# Side chain by side chain: a minibinder for DinB

A lone valine sits among the glutamates and arginines of a mostly helical patch on our target, the damage-inducible protein DinB from Bacteroidota. Together with a leucine and an isoleucine, it gives this charged site a little nonpolar surface.

Here is the target: MTKIYRQGASGALLDEYERAIIDLQDTISDISETELIKIVDNQTSDSSCRSIQTILSHVVCSGYAYAIYIRRFKGETINFRDEIFHTSIQDYNNHLNDSFNFMVDSLNGINDNQLEESDNNKKLITSWGQIYDIEQILEHAIVHVLRHRRQIEKYKIIVRQ

And here is our starting minibinder, 63 residues long: SEEEAFRRLFKYIRERALELYMKGGEEKKAKARKILIALLDAERAGDFEEAEKLKGLIEELEQ

Here is the predicted structure of the unmutated complex.
């Protein structure tokens, strides 16, 4: 019934991230195994956009990747994960939860005053060439879920035609 | 119903912000991200006044 709010600026961002994950899980809750794997766009050069399955695998993998950037910022030696494909919605729901909890754990020891950084030399450099502070990585993670939820909503219409 | 009209308004604003995000250069993307997150808060709170403010910010960025 009542949700307990996290504290501070990082807590507020994590609360929004958690809500974005839950909304995605609601969106996929009625997708069948047949619909999950159906190829919707075989014209795309981006293999993550071919089906609901490939979109969800990309979302899970990216969720871990954003947290790994934060862990590397903290000095951890940690490898990015491989993309893994599943054939059930329950597996995707579980791995979405796990990727969110991994982000929560990755922020351990990060104070709110570390979220913003104005000095580009102290920021994170992502594999796609952007220079982000921790706040921007968290914001990116949230919006990434929102963008792909919209994409999945469109794909649901197509597969049900 | 009023509930459906509310959901349609927020969905419409969110879709415009996502399109701006996807089409924009990095400066517009950064602004659109903050708008999208504020929109989540406004939707949760039922805050139509904030939704209209955020819509105005999107319109400025679209120009």
């Amino acid at each position: 019934m009542t949700k307990i709010y996290r504290q501070g600026a990082s807590g507020a961002l994590l609360d929004e991230y958690e809500r974005a994950i839950i909304d995605l899980q609601d969106t996929i809750s009625d997708i069948s195994e047949t619909e999950l794997i159906k190829i919707v766009d075989n014209q795309t050069s981006d293999s993550s956009c071919r089906s609901i399955q490939t979109i969800l695998s990309h979302v899970v993998c990216s969720g871990y990747a954003y947290a790994i950037y934060i862990r590397r910022f903290k000095g951890e030696t940690i490898n990015f994960r491989d993309e893994i494909f599943h054939t059930s919605i329950q597996d995707y729901n579980n791995h979405l939860n796990d990727s969110f909890n991994f982000m929560v754990d990755s922020l351990n020891g990060i104070n709110d005053n570390q979220l913003e950084e104005s000095d580009n030399n102290k920021k994170l450099i992502t594999s796609w060439g952007q220079i982000y502070d921790i706040e921007q990585i968290l914001e990116h993670a949230i919006v990434h879920v929102l963008r792909h939820r919209r994409q999945i909503e469109k794909y649901k219409i197509i597969v049900r035609q | 119903s009023e509930e459906e009209a509310f959901r349609r308004l927020f969905k419409y604003i969110r879709e415009r912000a996502l399109e701006l995000y996807m089409k924009g250069g990095e400066e517009k993307k950064a602004k659109a991200r903050k708008i999208l997150i504020a929109l989540l808060d406004a939707e949760r709170a039922g805050d139509f006044e904030e939704a209209e403010k955020l819509k105005g910010l999107i319109e400025e960025l679209e120009q």

All structures and outcomes here come from comparing computed models, and none is measured.

At the start, the binder's first helix lies against target V143, L146, R147 and R150. Its second helix also meets V143 and L146, and reaches the acidic E16, E135 and E139. We compare each variant with the best design so far, the incumbent, and every replacement is in the binder.

## 1. R33M+L36S

The R33M+L36S variant may well bind far less tightly than the starting design, by our prediction. Both positions are in the second helix, where R33 lies against target E139 and V143, and L36 against V143 and L146. The variant cannot be placed reliably on the target. Methionine removes a positive charge near a glutamate and serine removes nonpolar bulk, so either could be responsible.

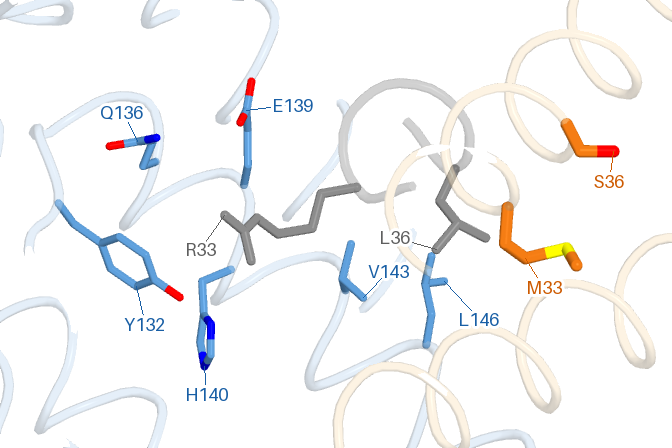
R33M+L36S laid onto the earlier pose, with old side chains gray, new ones orange, and target residues, including E139, V143 and L146, blue. Here and below, any dashes link polar atoms that lie close in one sampled model; the discussion ignores those that don't recur across predictions.

## 2. E26L+R44L

The predicted interaction between the target and the E26L+R44L variant suffers badly. These positions lie toward opposite ends of the second helix, with E26 grazing target Q130 and R44 resting on target Y5. With the leucines, no dependable binding arrangement emerges. Perhaps these outlying spots prefer polar side chains, though we cannot separate the two replacements.

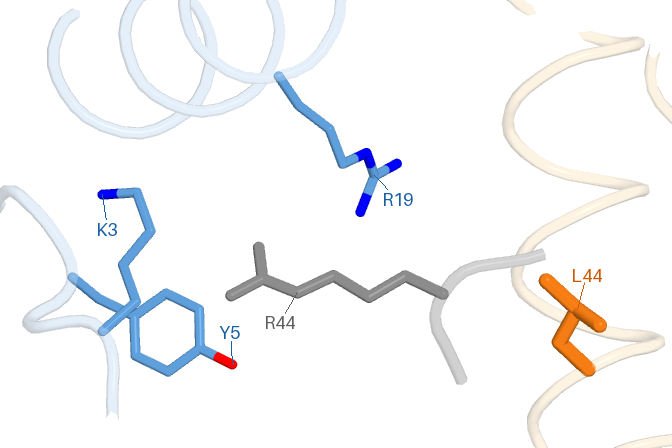
R44L laid onto the earlier pose, near target K3, Y5 and R19.

## 3. D41K

Predicted binding strength for the D41K variant seems far higher than for the incumbent. The aspartate, in the second helix, holds a negative charge close to target E16, whereas lysine settles against that glutamate. Elsewhere, binder E26 gains a hydrogen bond to target Q130, and binder R44 one to the backbone of target D15. Relief of charge repulsion is the likely explanation, and we carry D41K forward.

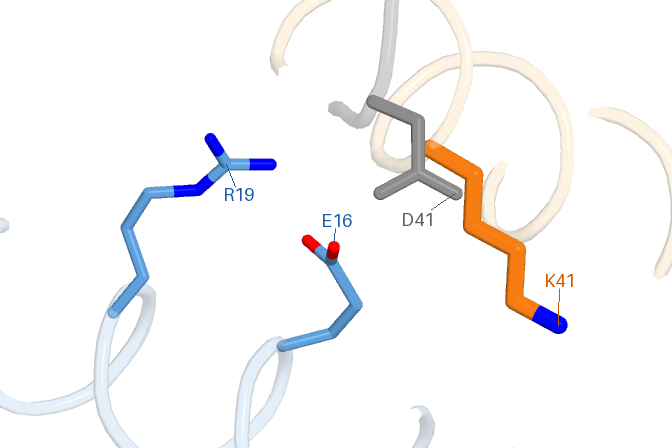
D41K beside target E16 and R19.

## 4. E15R+K41M

If we introduce E15R+K41M, we expect much looser binding. In the incumbent, E15 on the first helix forms a salt bridge with target R150, although it also sits near target E153. The variant has no trustworthy placement. Arginine would confront R150 with a like charge, and methionine gives up the positive charge beside target E16. Both may cost something.

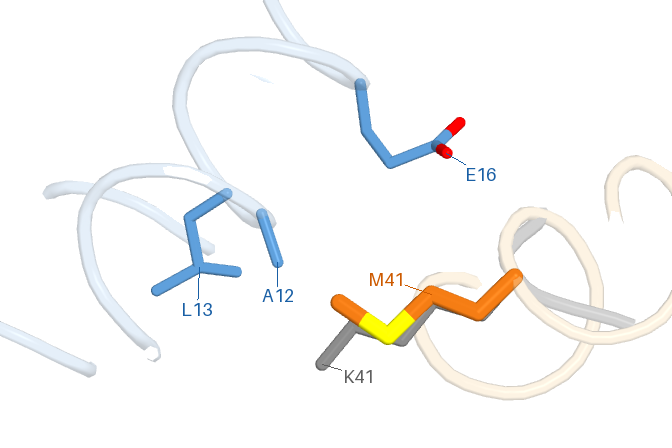
K41M with target A12, L13 and E16.

## 5. E19F

With E19F, the modelled association with the target seems to deteriorate. This first-helix glutamate also forms a salt bridge with target R150, while phenylalanine finds no lasting partner. Binder Y21 gains a hydrogen bond to target H140, but binder R33 loses touch with target V143, and binder R44 with the backbone of target D15. We appear to have traded a useful charge pair for an idle ring.

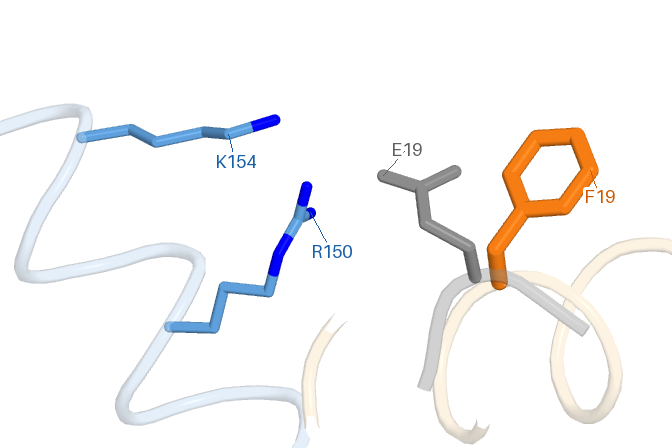
E19F near target R150 and K154.

## 6. Y21L+R44Q

The prediction is that Y21L+R44Q may well bind less tightly than the incumbent. On the first helix, leucine keeps the tyrosine's contact with target V143. The visible change is at binder R44, which rests on target Y5, hydrogen-bonds to the D15 backbone and pairs with E16. Glutamine only skims that region. Losing those interactions plausibly outweighs escaping the like charge of target R19, although Y21L may contribute.

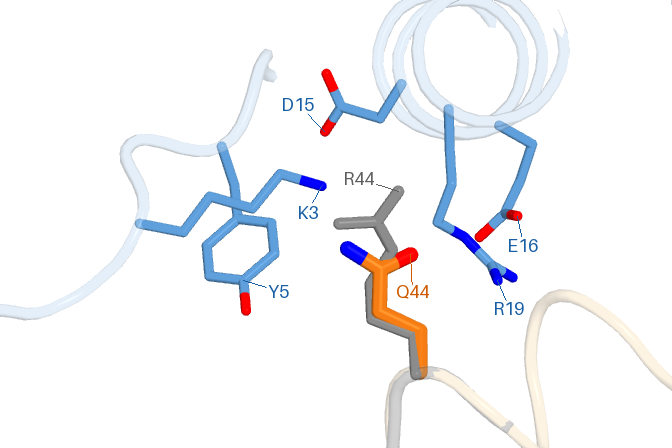
R44Q among target K3, Y5, D15, E16 and R19.

## 7. K34T

The computed interaction between the target and the K34T variant suffers greatly. From the second helix, K34 forms salt bridges with target E135 and E139. Threonine, short and neutral, makes no persistent contact, and a backbone hydrogen bond between binder L40 and target R19 also disappears. Because this replacement comes alone, it is good evidence that the acidic pair favors a long, positive side chain.

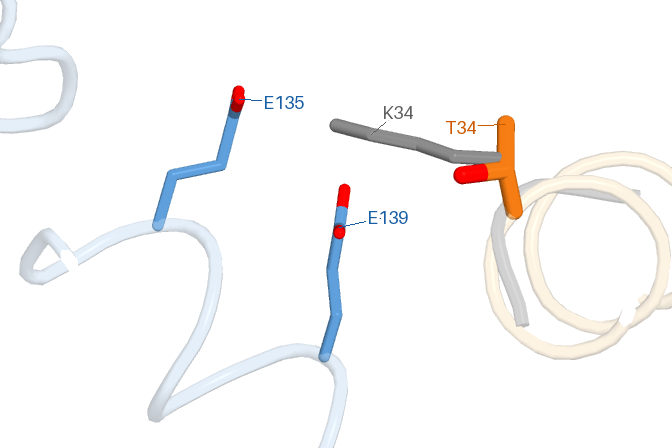
K34T opposite target E135 and E139.

## 8. L40Y+F48A

Modelled binding strength for the L40Y+F48A variant seems higher than for the incumbent. L40, in the second helix, touches target E16 and L146. Tyrosine keeps L146, lies against target R19 and A20, and hydrogen-bonds to their backbone and to target D23. A ring tipped with a hydroxyl suits such a partly polar surface. Meanwhile, binder I37 gains contact with target V143, and binder L18 loses target L146.

Position 48, in the third helix, stays clear of steady contact before and after. Tyrosine is therefore the likelier contributor, but this variant does not isolate it. Both replacements join D41K in the incumbent.

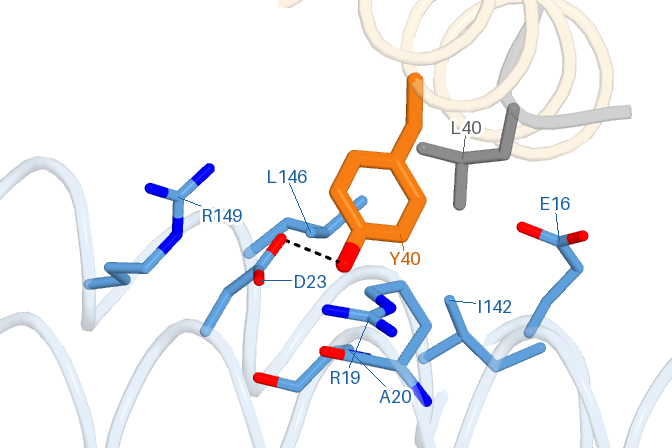
L40Y with target residues including R19, A20, D23 and L146.

## 9. A30Y

If we introduce A30Y, what we see in the model is much looser binding. Alanine and tyrosine alike only brush target Q136 from the second helix, so the local contacts explain little. Nearby, binder E26 loses contact with target Q130, and binder R33 loses its hydrogen bond to target Y132. The larger ring may unsettle its neighbors, despite contacts gained by binder E15 and Y21.

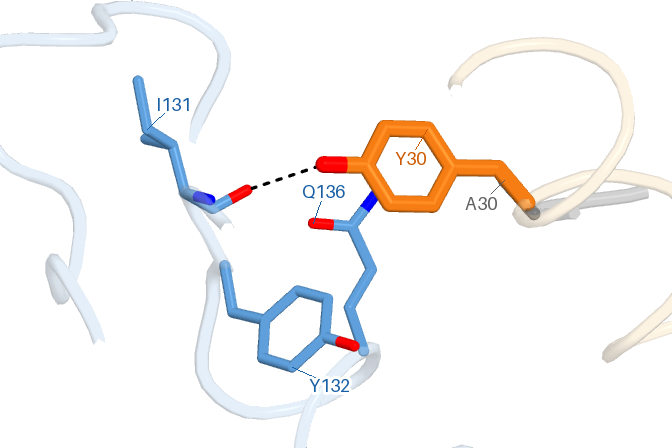
A30Y near target I131, Y132 and Q136.

## 10. E15K+L18K

With E15K+L18K, the predicted association seems to deteriorate sharply. Both first-helix residues engage target R150, E15 through a salt bridge and L18 by lying against it. With two lysines there, the model cannot settle on a complex. Added positive charge facing an arginine-rich stretch is a reasonable suspect.

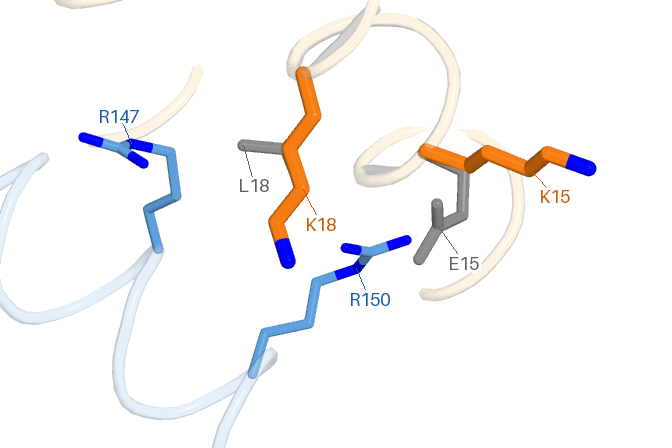
E15K+L18K laid onto the earlier pose, facing target R147 and R150.

## 11. R33G+K34N

By our computation, the R33G+K34N variant may well bind far less tightly than the incumbent. At this point R33 hydrogen-bonds to target Y132 and lies along Y132, E139, H140 and V143, while K34 bridges target E135 and E139. The variant's position on the target is uncertain. It lacks both positive charges by that acidic patch, and glycine may also weaken the helix.

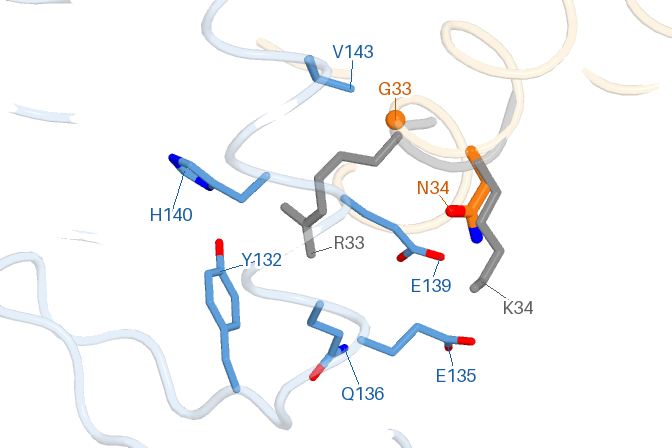
R33G+K34N laid onto the earlier pose, with target residues including Y132, E135, E139 and H140.

## 12. K34N+Y40D

The modelled interaction between the target and the K34N+Y40D variant suffers heavily. We get no reliable complex, so we reason from what is removed. Asparagine cannot supply the lysine's salt bridges. Aspartate takes away the ring lying on target R19, A20 and L146, and would bring negative charge near target E16 and D23.

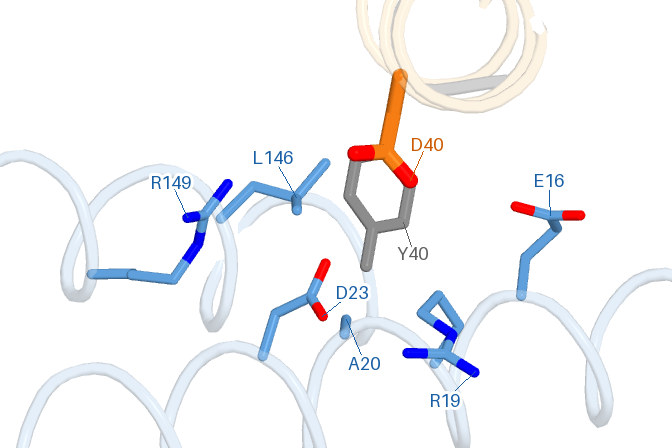
Y40D laid onto the earlier pose, with target residues including E16, R19, A20 and D23.

## 13. R33M+R44K

Expected binding strength for the R33M+R44K variant seems far lower than for the incumbent. The binder finds no convincing seat on the target. Lysine could in principle preserve the salt bridge from R44 to target E16, whereas methionine offers neither the charge of R33 nor its hydrogen bond to target Y132. That points toward position 33, without proving it.

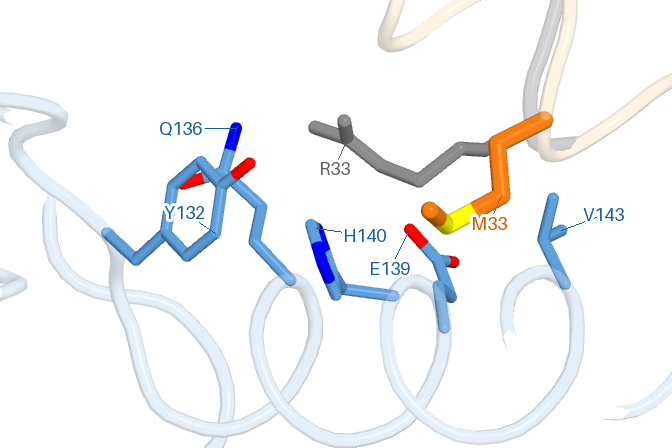
R33M laid onto the earlier pose, beside target Y132, Q136, E139, H140 and V143.

## 14. R33H+L36I

If we introduce R33H+L36I, the prediction is much looser binding. Here too, the complex is too uncertain for us to read new contacts. Histidine is shorter than arginine and mostly neutral, so it probably serves target Y132 and E139 poorly. Isoleucine remains nonpolar, but its different branching could alter the fit against target V143.

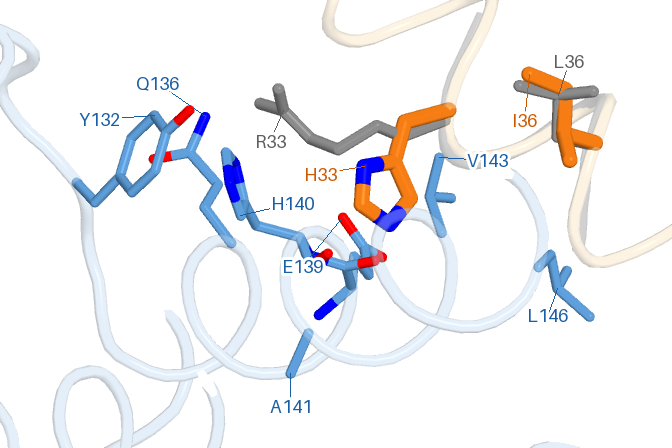
R33H+L36I laid onto the earlier pose, with target residues including Y132, E139, H140 and V143.

## 15. L18W+K41R

With L18W+K41R, the computed association seems to improve. In the incumbent, L18 reaches only target R150. Tryptophan spreads across target V143, L146, R147 and R150, where its broad ring can cover both nonpolar side chains and arginine stems. At position 41, arginine keeps the contact with target E16 and adds a salt bridge. Either replacement could help, and we carry both forward.

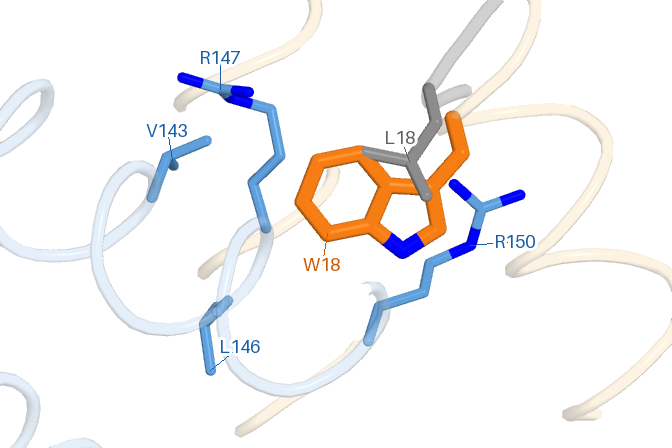
L18W against target V143, L146, R147 and R150.

## 16. W18L

Taken alone, W18L may well leave the binder holding far less tightly than the incumbent, according to the model. Leucine retreats to target R150, giving up V143, L146 and R147. Binder I37 also loses target E16, while binder R33 gains contact with target Y132. Since R41 stays in place, this variant isolates the value of tryptophan, which probably lies in its wider coverage. We keep W18.

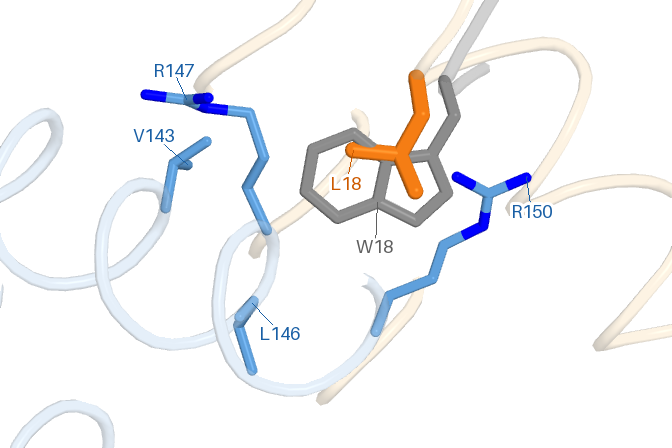
W18L against target V143, L146, R147 and R150.

## What the target asks of a binder

Our best design overall is variant 15, carrying L18W+L40Y+D41R+F48A relative to the start. It is predicted to bind far better than the starting design, and its interface is modelled with confidence.

Here is its sequence: SEEEAFRRLFKYIRERAWELYMKGGEEKKAKARKILIALYRAERAGDAEEAEKLKGLIEELEQ

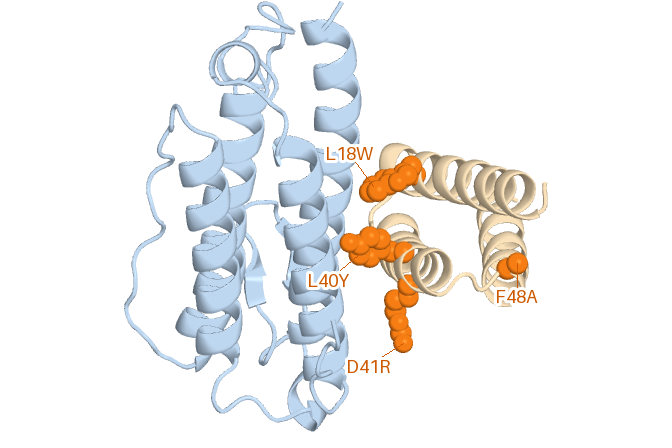
The whole final complex, with the target pale blue, the binder pale orange, and side chains that differ from the start as orange spheres.

So what do the predictions favor? First, they favor broad coverage around the valine we began with. Binder W18 spans target V143, L146, R147 and R150, with binder Y21, L36 and I37 also gathered on V143. At binder position 40 they favor a tyrosine, which reaches target L146 and hydrogen-bonds to D23, though its gain comes together with F48A.

Second, they favor complementary charge. The binder's second helix offers long, positive side chains: K34 for target E135 and E139, lysine or arginine at 41 for target E16, and probably R44 beside it. R33 also appears important, linking target Y132 to the patch around E139, although it is only ever replaced along with another residue. On the first helix, glutamates at 15 and 19 seem to suit the neighborhood of target R150.

Finally, the predictions argue against an acid facing target E16, positive charges facing target R150, a short neutral side chain at binder position 34, and shrinking W18 to leucine. Nor is aromatic bulk welcome everywhere: at binder positions 19 and 30, where the ring finds little to rest on, predicted binding weakens.